# Substitutions in a nanobody against a bacterial HNH domain protein

The starting design was a nanobody (VHH) of 121 residues, modelled against a bacterial HNH domain-containing protein. All the structures and effects described here are computed predictions, and none has been checked by experiment.

Target sequence: MANSWGIPKHIEDAVLERNLCCVYCGKKFGTERANKKSWEHIINDIRITTLSNIALCCVGCNASKGNKDLATWLHSENARKRGVTTETIADVIKVALDS

Starting design: QWQLVESGGGLVQAGGSLRLSCTASGRIGDILADGWYRQTAGNEREWVAFIFSTGKAHYADSVKGRFTISRDNAKNTVYLQMNSLKPEDTAVYYCARDVRDFETNTIEVYWGQGTPVTVSS

In silico complex, binder last:
Amino acid sequence: MANSWGIPKHIEDAVLERNLCCVYCGKKFGTERANKKSWEHIINDIRITTLSNIALCCVGCNASKGNKDLATWLHSENARKRGVTTETIADVIKVALDS
Amino acid sequence: QWQLVESGGGLVQAGGSLRLSCTASGRIGDILADGWYRQTAGNEREWVAFIFSTGKAHYADSVKGRFTISRDNAKNTVYLQMNSLKPEDTAVYYCARDVRDFETNTIEVYWGQGTPVTVSS
């Protein structure tokens, strides 16, 4: 059964276990607004619901990136101001950049 | 494009071990990750383990500490070492490979045909 985002249950479960921190800035998720998690499609296409395309990021990084190209956003001043570096990004992001 | 062939399944007693292999062949592409999934009749497919092209592995809570995923790039083979097997691990196990297709800006998943594992009590 898929969630309200169309993400299959087994993908949702896997990502929730995998991404305890924002895949971009590395901050740990919590219950407060600043640390709230958001579903991320790395390729911005809701139909691509694979473990390599679905991740969790904080609301702030999600909003900052929007629908921008991943590599372009990661090198932007806005990403840098959020503390996003090659050291903070998760493996799912590193893989997306290398491909 | 990609063909995946699983092997190593079979019948094993509870507490035993099996090593599954998934050998991939086909054209070289932008491989993002490999995974193992399992399925019992009448149920949805369940994720077991996933390994990114960087080597980082992740596991379902139900198998953590008992199963290990690994990759041998020279043999184009992904392994699932299954230890301390339980009857509830009985399923058909499938390997899958996530491949980036830059022409269509999508990710395609290629599946093997499956290898049955039976864990007797």

Residues are numbered sequentially along each chain, not by antibody convention.

The nanobody met the target with its framework and all three binding loops (CDRs). Framework residues Y37 and W47 lay against a target helix at H10 and A14. In CDR2, F50 rested on target L51, F52 lay among target R18, D91, V92 and V95, and T54 hydrogen-bonded to target D91. CDR1 touched target S52 and V95 through L32, while CDR3 covered target loop residues from I43 to N53. Both chains have a D98, so the chain is specified for that residue throughout.

Step 1. The substitution I107N put a polar amide into CDR3, where isoleucine had nestled among target I43, I48, T50, S52 and N53. Computed binding went down sharply from the starting design. The variant could not be placed reliably on the target, which suggests that this partly hydrophobic patch needed a nonpolar partner.

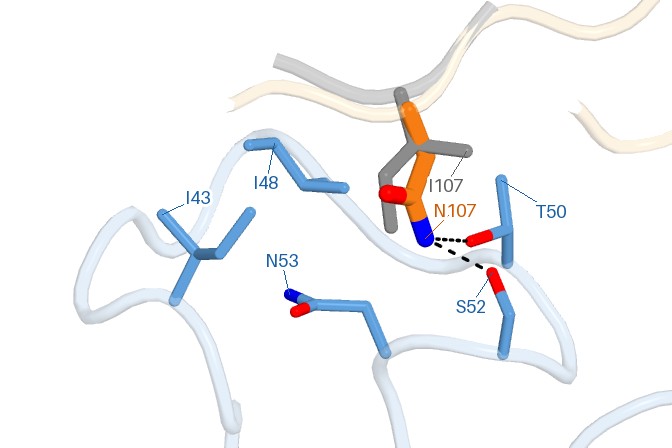
I107N near target I43, I48, T50, S52 and N53, with the old side chain in gray, the new one in orange and target residues in blue. Here and below, any dashes link polar atoms that lie close in one sampled model; the text goes by what most predictions agree on, which may be fewer bonds.

Step 2. A33L enlarged a CDR1 alanine that had no consistent contact with the target. The calculation strongly disfavored it, and the starting design stayed in place. No dependable binding arrangement emerged, so there were no contacts to explain why leucine fared poorly in this sequence.

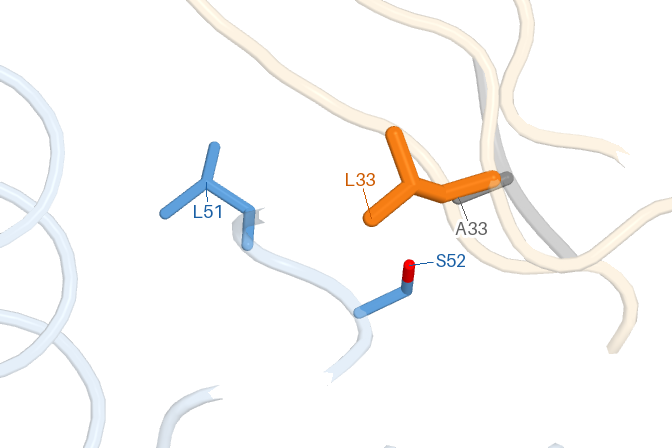
A33L, overlaid on the earlier design's pose, beside target L51 and S52.

Step 3. Two substitutions came together: D30R in CDR1, where aspartate had grazed target S99, and V109T in CDR3, where valine had rested on target T50. The pair gave a predicted gain and became the best design so far. R30 lay against target D98 and hydrogen-bonded to its backbone, while T109 only brushed T50. Elsewhere, binder F50 reached target R18, binder K64 formed a salt bridge with target E17, and binder D98 bonded to the backbone of target L51, although I107 left target I48. Arginine's reach and charge plausibly suited the acidic end of the target chain, but neither substitution was tried alone.

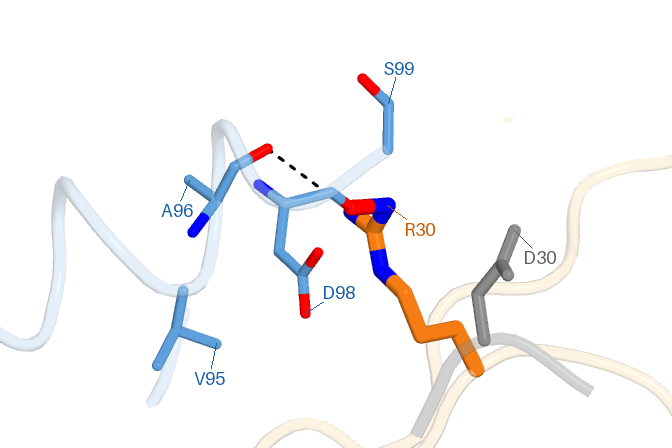
D30R with target V95, A96, D98 and S99.

Step 4. T54S removed a methyl group from the CDR2 threonine that hydrogen-bonded to target D91. Predicted affinity was far lower than for the best design so far, and the variant's position on the target became uncertain. Serine retains a hydroxyl, so threonine's extra bulk may have helped to orient that group or support the loop.

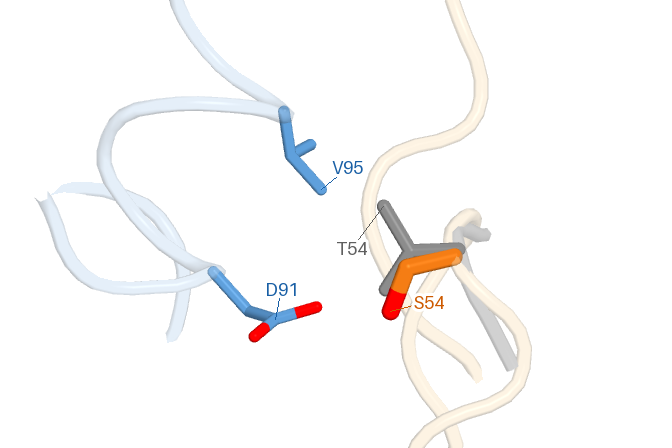
T54S, overlaid on the earlier design's pose, near target D91 and V95.

Step 5. H58Q replaced a CDR2 histidine lying against target R18, and I107Y replaced the isoleucine touching target I43, T50, S52 and N53. Together they brought a large predicted loss. No trustworthy complex was obtained, and this step alone could not assign the loss to either substitution.

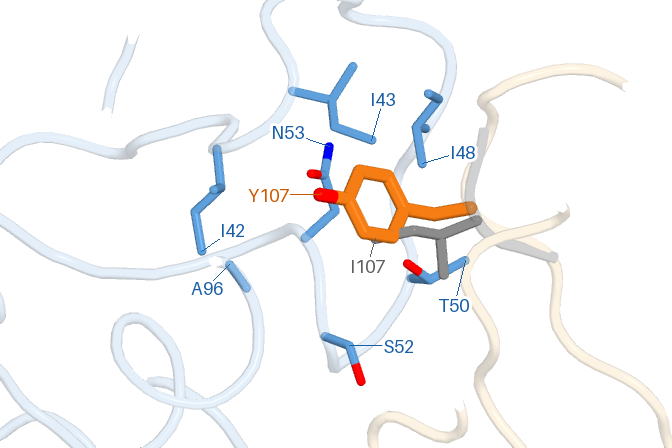
I107Y, overlaid on the earlier design's pose, among target I42, I43, I48, T50, S52, N53 and A96.

Step 6. I107Y was then made alone, at the same contact with target I43, T50, S52 and N53. Computed binding again fell steeply, with no well-defined placement. Tyrosine was therefore sufficient for the loss, perhaps because its long, flat side chain fitted poorly where a compact, branched one had sat. The effect of H58Q remained unknown.

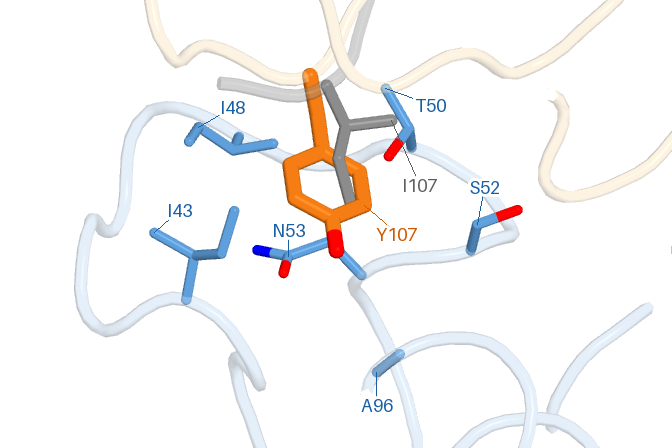
I107Y, overlaid on the earlier design's pose, with target I43, I48, T50, S52, N53 and A96.

Step 7. K56E reversed the charge of a CDR2 lysine that leaned on target D91. Predicted affinity was about the same, and the substitution was not kept. Glutamate still touched D91 despite their like charges, and binder T54 now pressed against it too. Binder F50 lost target R18, and binder D98 lost its bond to the backbone of target L51. A positive charge at position 56 appeared to matter little.

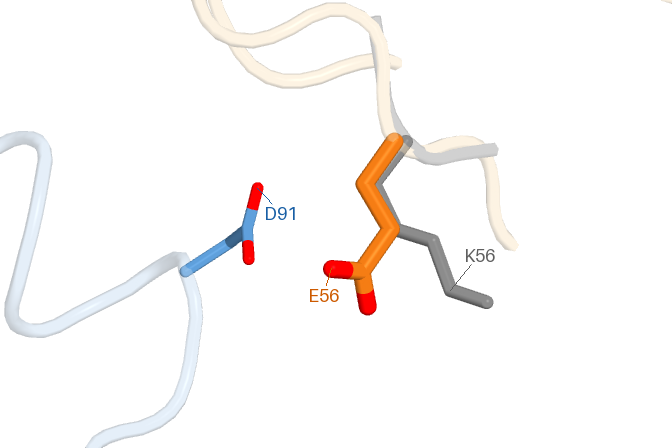
K56E next to target D91.

Step 8. L32F put an aromatic ring in place of the CDR1 leucine touching target S52 and V95. This variant was expected to be a much weaker binder. Phenylalanine kept both contacts and added target S99, but binder T54 lost its hydrogen bond to target D91 and binder F50 parted from target R18. The ring may have displaced CDR2, so that a contact added locally cost others nearby.

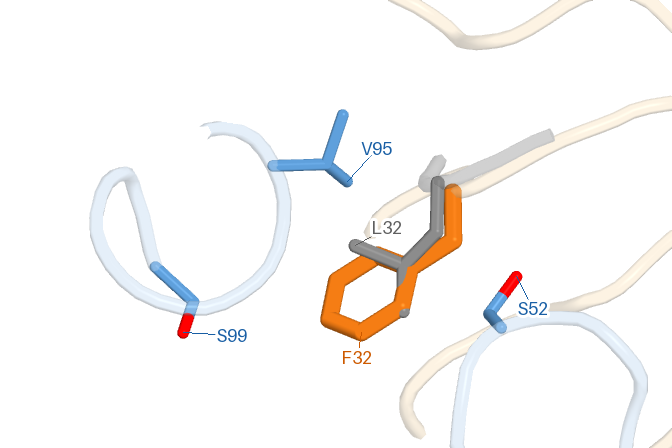
L32F with target S52, V95 and S99.

Step 9. T104R changed a CDR3 threonine that made no lasting contact with the target. The calculation favored it, and it joined D30R and V109T in the best design so far. Arginine made no lasting contact either, so direct interactions did not explain the gain. An effect on loop shape or overall charge was possible.

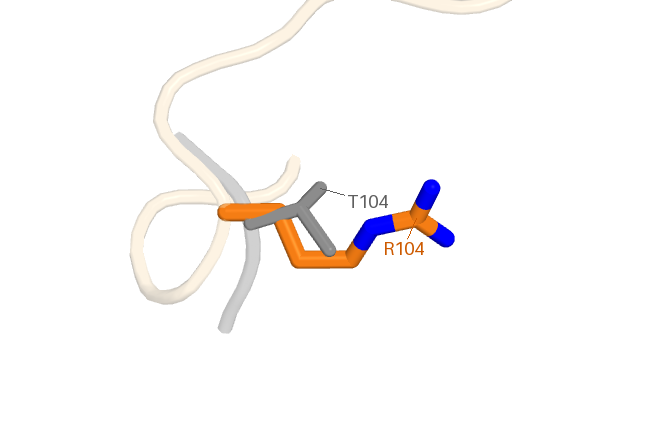
T104R, with no target residue close enough to be drawn.

Step 10. In the binder's CDR3, D98E lengthened an aspartate that lay against target S52 and hydrogen-bonded to its side chain and backbone. Computed binding held about level, and aspartate was retained. Glutamate preserved those bonds, added one to the backbone of target L51, and touched T50 and L51. Binder I107 regained target I48, while binder R45 lost a contact with target H10. Either acid seemed able to satisfy this loop.

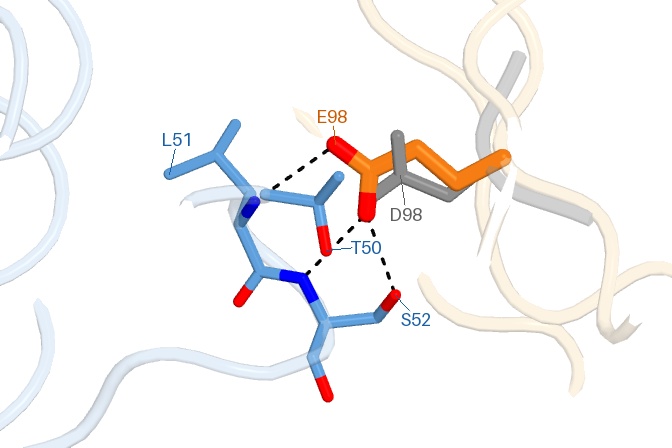
Binder D98E beside target T50, L51 and S52.

Step 11. E108L exchanged a CDR3 glutamate, only lightly in touch with target T50, for a hydrophobic residue. The prediction hardly moved, and the substitution was left behind. Leucine found no regular partner on the target, suggesting that this side chain contributed little to the interface, although it was next to I107.

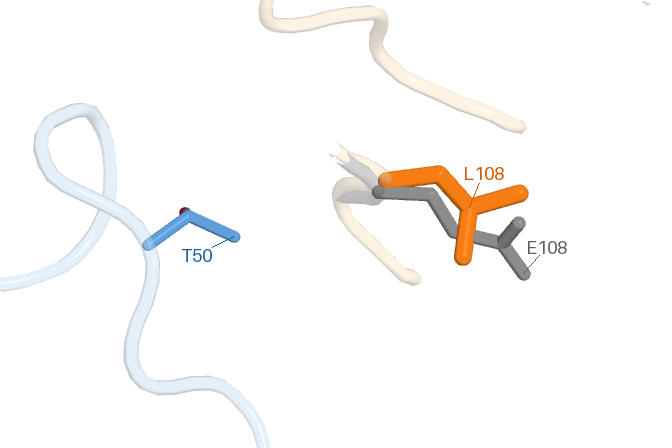
E108L near target T50.

Step 12. K56Y replaced the lysine resting on target D91 with tyrosine. Predicted affinity was lower. The ring still touched D91, while binder R45 lost target H10. Since glutamate had been tolerated here, a rigid, bulky ring was a likelier cause than the missing positive charge.

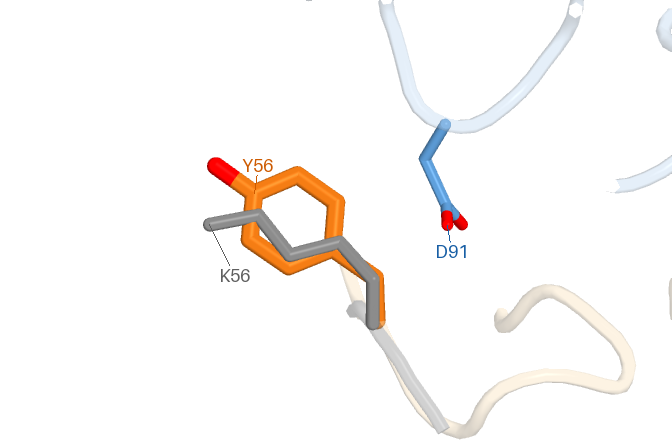
K56Y next to target D91.

Step 13. R100F put phenylalanine in CDR3, where arginine had lain against target I43. The result was a predicted loss. Phenylalanine also touched I43, so the contacts offered no clear cause. Arginine's charge or flexibility may have been useful even beside a hydrophobic residue.

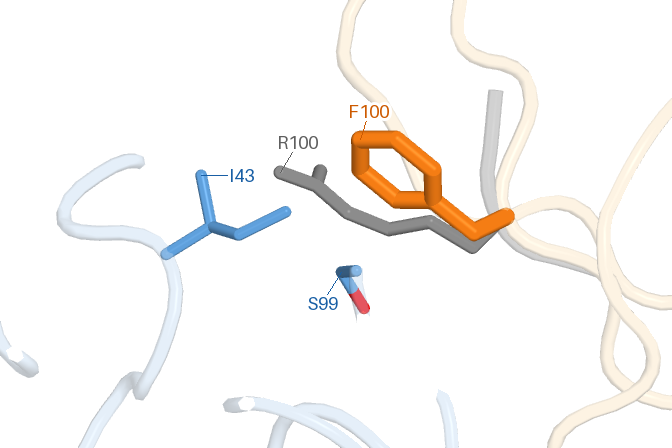
R100F with target I43 and S99.

Step 14. T109E introduced an acid where threonine had just skimmed target T50. Computed binding was essentially unchanged, and threonine stayed. Glutamate made fuller contact with T50, while binder R45 moved off target H10. Closer packing at this position seemed to bring little net benefit.

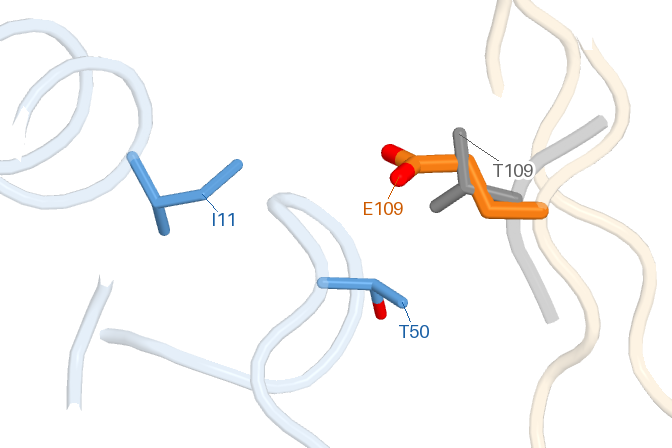
T109E with target I11 and T50.

Step 15. R30M was combined with I107F. The arginine had hydrogen-bonded to the backbone of target D98 and had both touched and bonded to target S99; the isoleucine had contacted target I43, T50, S52 and N53. The pair was heavily disfavored by the calculation and yielded no reliable complex. A poorly fitting ring at 107 would agree with the tyrosine result, but removing R30 could also have contributed.

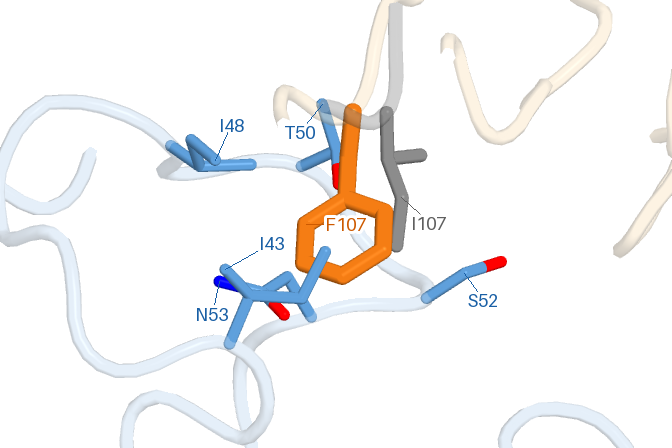
I107F, overlaid on the earlier design's pose, among target I43, I48, T50, S52 and N53.

Step 16. A33L was made in the design carrying R30, R104 and T109, where the alanine faintly touched target S52. Computed binding went up, and this became the best design so far. Leucine settled against target L51 and S52, binder W47 gained target D13, and binder I107 gave up S52. Leucine probably filled space beside the target loop. Its large predicted loss in step 2 suggests that this fit depended on one or more of the intervening substitutions.

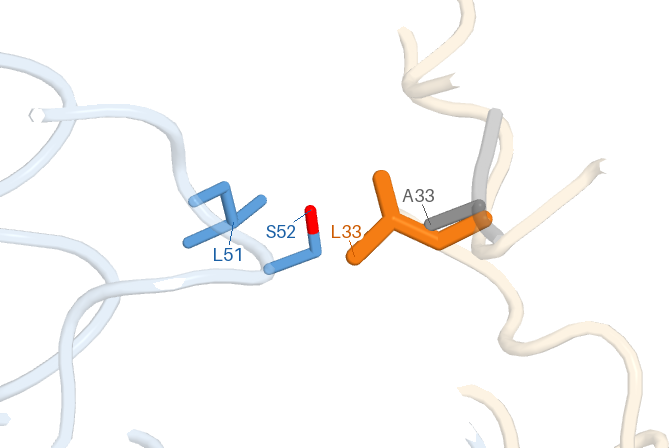
A33L beside target L51 and S52.

Step 17. Binder D98W placed tryptophan where aspartate had hydrogen-bonded to the backbone and side chain of target S52. Predicted affinity was far lower, and no convincing bound arrangement remained. Tryptophan lacks the carboxylate shared by aspartate and glutamate, and it was probably also too large for the site.

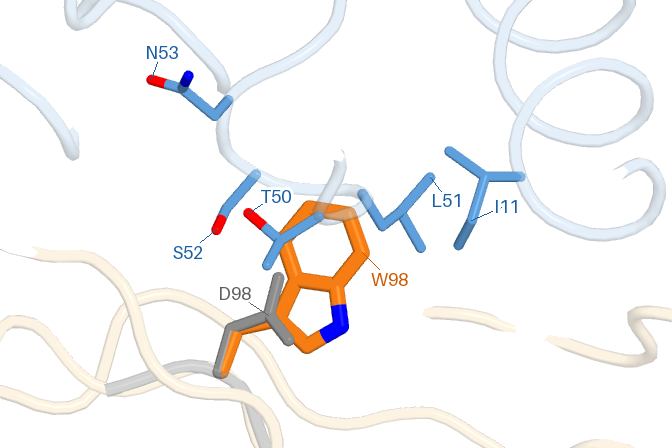
Binder D98W, overlaid on the earlier design's pose, with target I11, T50, L51, S52 and N53.

Step 18. L32I reshaped the side chain touching target S52 and V95, while T54Y replaced the threonine bonded to target D91. The double variant was expected to be a weaker binder. I32 kept both contacts, and Y54 hydrogen-bonded to D91 while lying against D91 and V95. Binder K56 traded packing on D91 for a salt bridge, and binder R30 and F102 gained contacts with target S99. These added interactions did not account for the loss, which could not be assigned to either substitution.

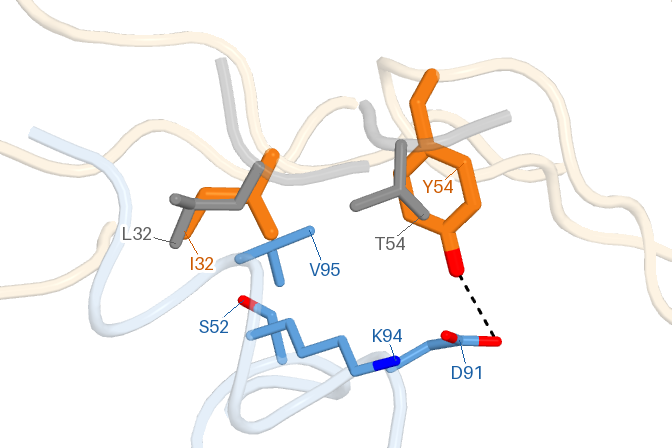
T54Y and L32I with target S52, D91, K94 and V95.

Step 19. Binder D98E was tried with L33 present, again replacing the aspartate bonded to target S52. The calculation showed no real preference, so aspartate remained. Glutamate kept the S52 bonds and reached target T50 and L51 as before. Binder R30 gained contacts with target D98 and binder W47 with target H10, whereas binder T54 and D61 lost their hydrogen bonds to target D91 and E17, respectively. These shifts may have roughly cancelled.

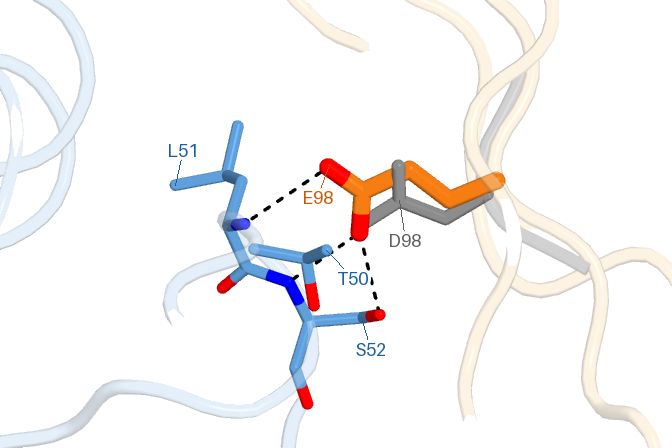
Binder D98E near target T50, L51 and S52.

The best design overall was the one from step 16, carrying D30R, A33L, T104R and V109T. Its predicted affinity was far higher than that of the starting design, and its interface was modelled with confidence.

Final design: QWQLVESGGGLVQAGGSLRLSCTASGRIGRILLDGWYRQTAGNEREWVAFIFSTGKAHYADSVKGRFTISRDNAKNTVYLQMNSLKPEDTAVYYCARDVRDFERNTIETYWGQGTPVTVSS

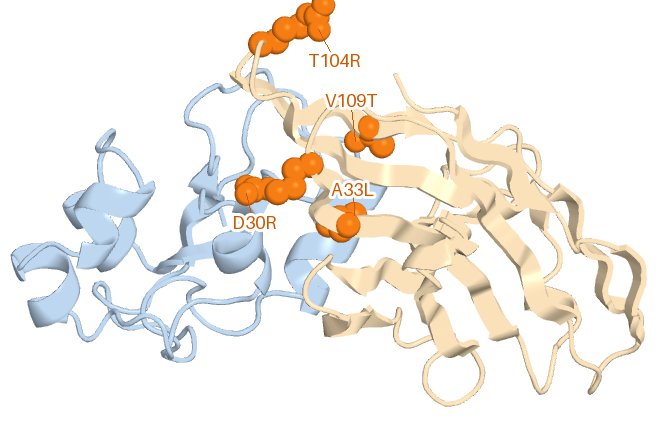
The whole final complex, with the target in pale blue, the binder in pale orange and the side chains that differ from the start as orange spheres.

Against this target, the predictions favor a close fit to the loop residues from I43 to N53. On the binder, that means isoleucine at 107, an acid of either length at 98 to hydrogen-bond with target S52, and arginine over phenylalanine at 100, which in the final model touched target I43 and formed a salt bridge with target D98. Leucine is favored at 32, and also at 33 when R30, R104 and T109 are present.

On the target's helices, the preferred design keeps binder T54 bonded to D91, with a flexible residue of either charge at 56. Binder Y37, W47, F50 and F52 supply aromatic packing, although they were never varied. Arginine at 30, favored together with T109, is modelled bonding to the backbone of target V95 and L97 and pairing with target D98. Arginine at 104 is favored without an evident contact, and positions 108 and 109 appear tolerant. The predictions argue against aromatic rings at binder positions 32, 56, 98, 100 and 107, against asparagine at 107, and against trimming T54 to serine.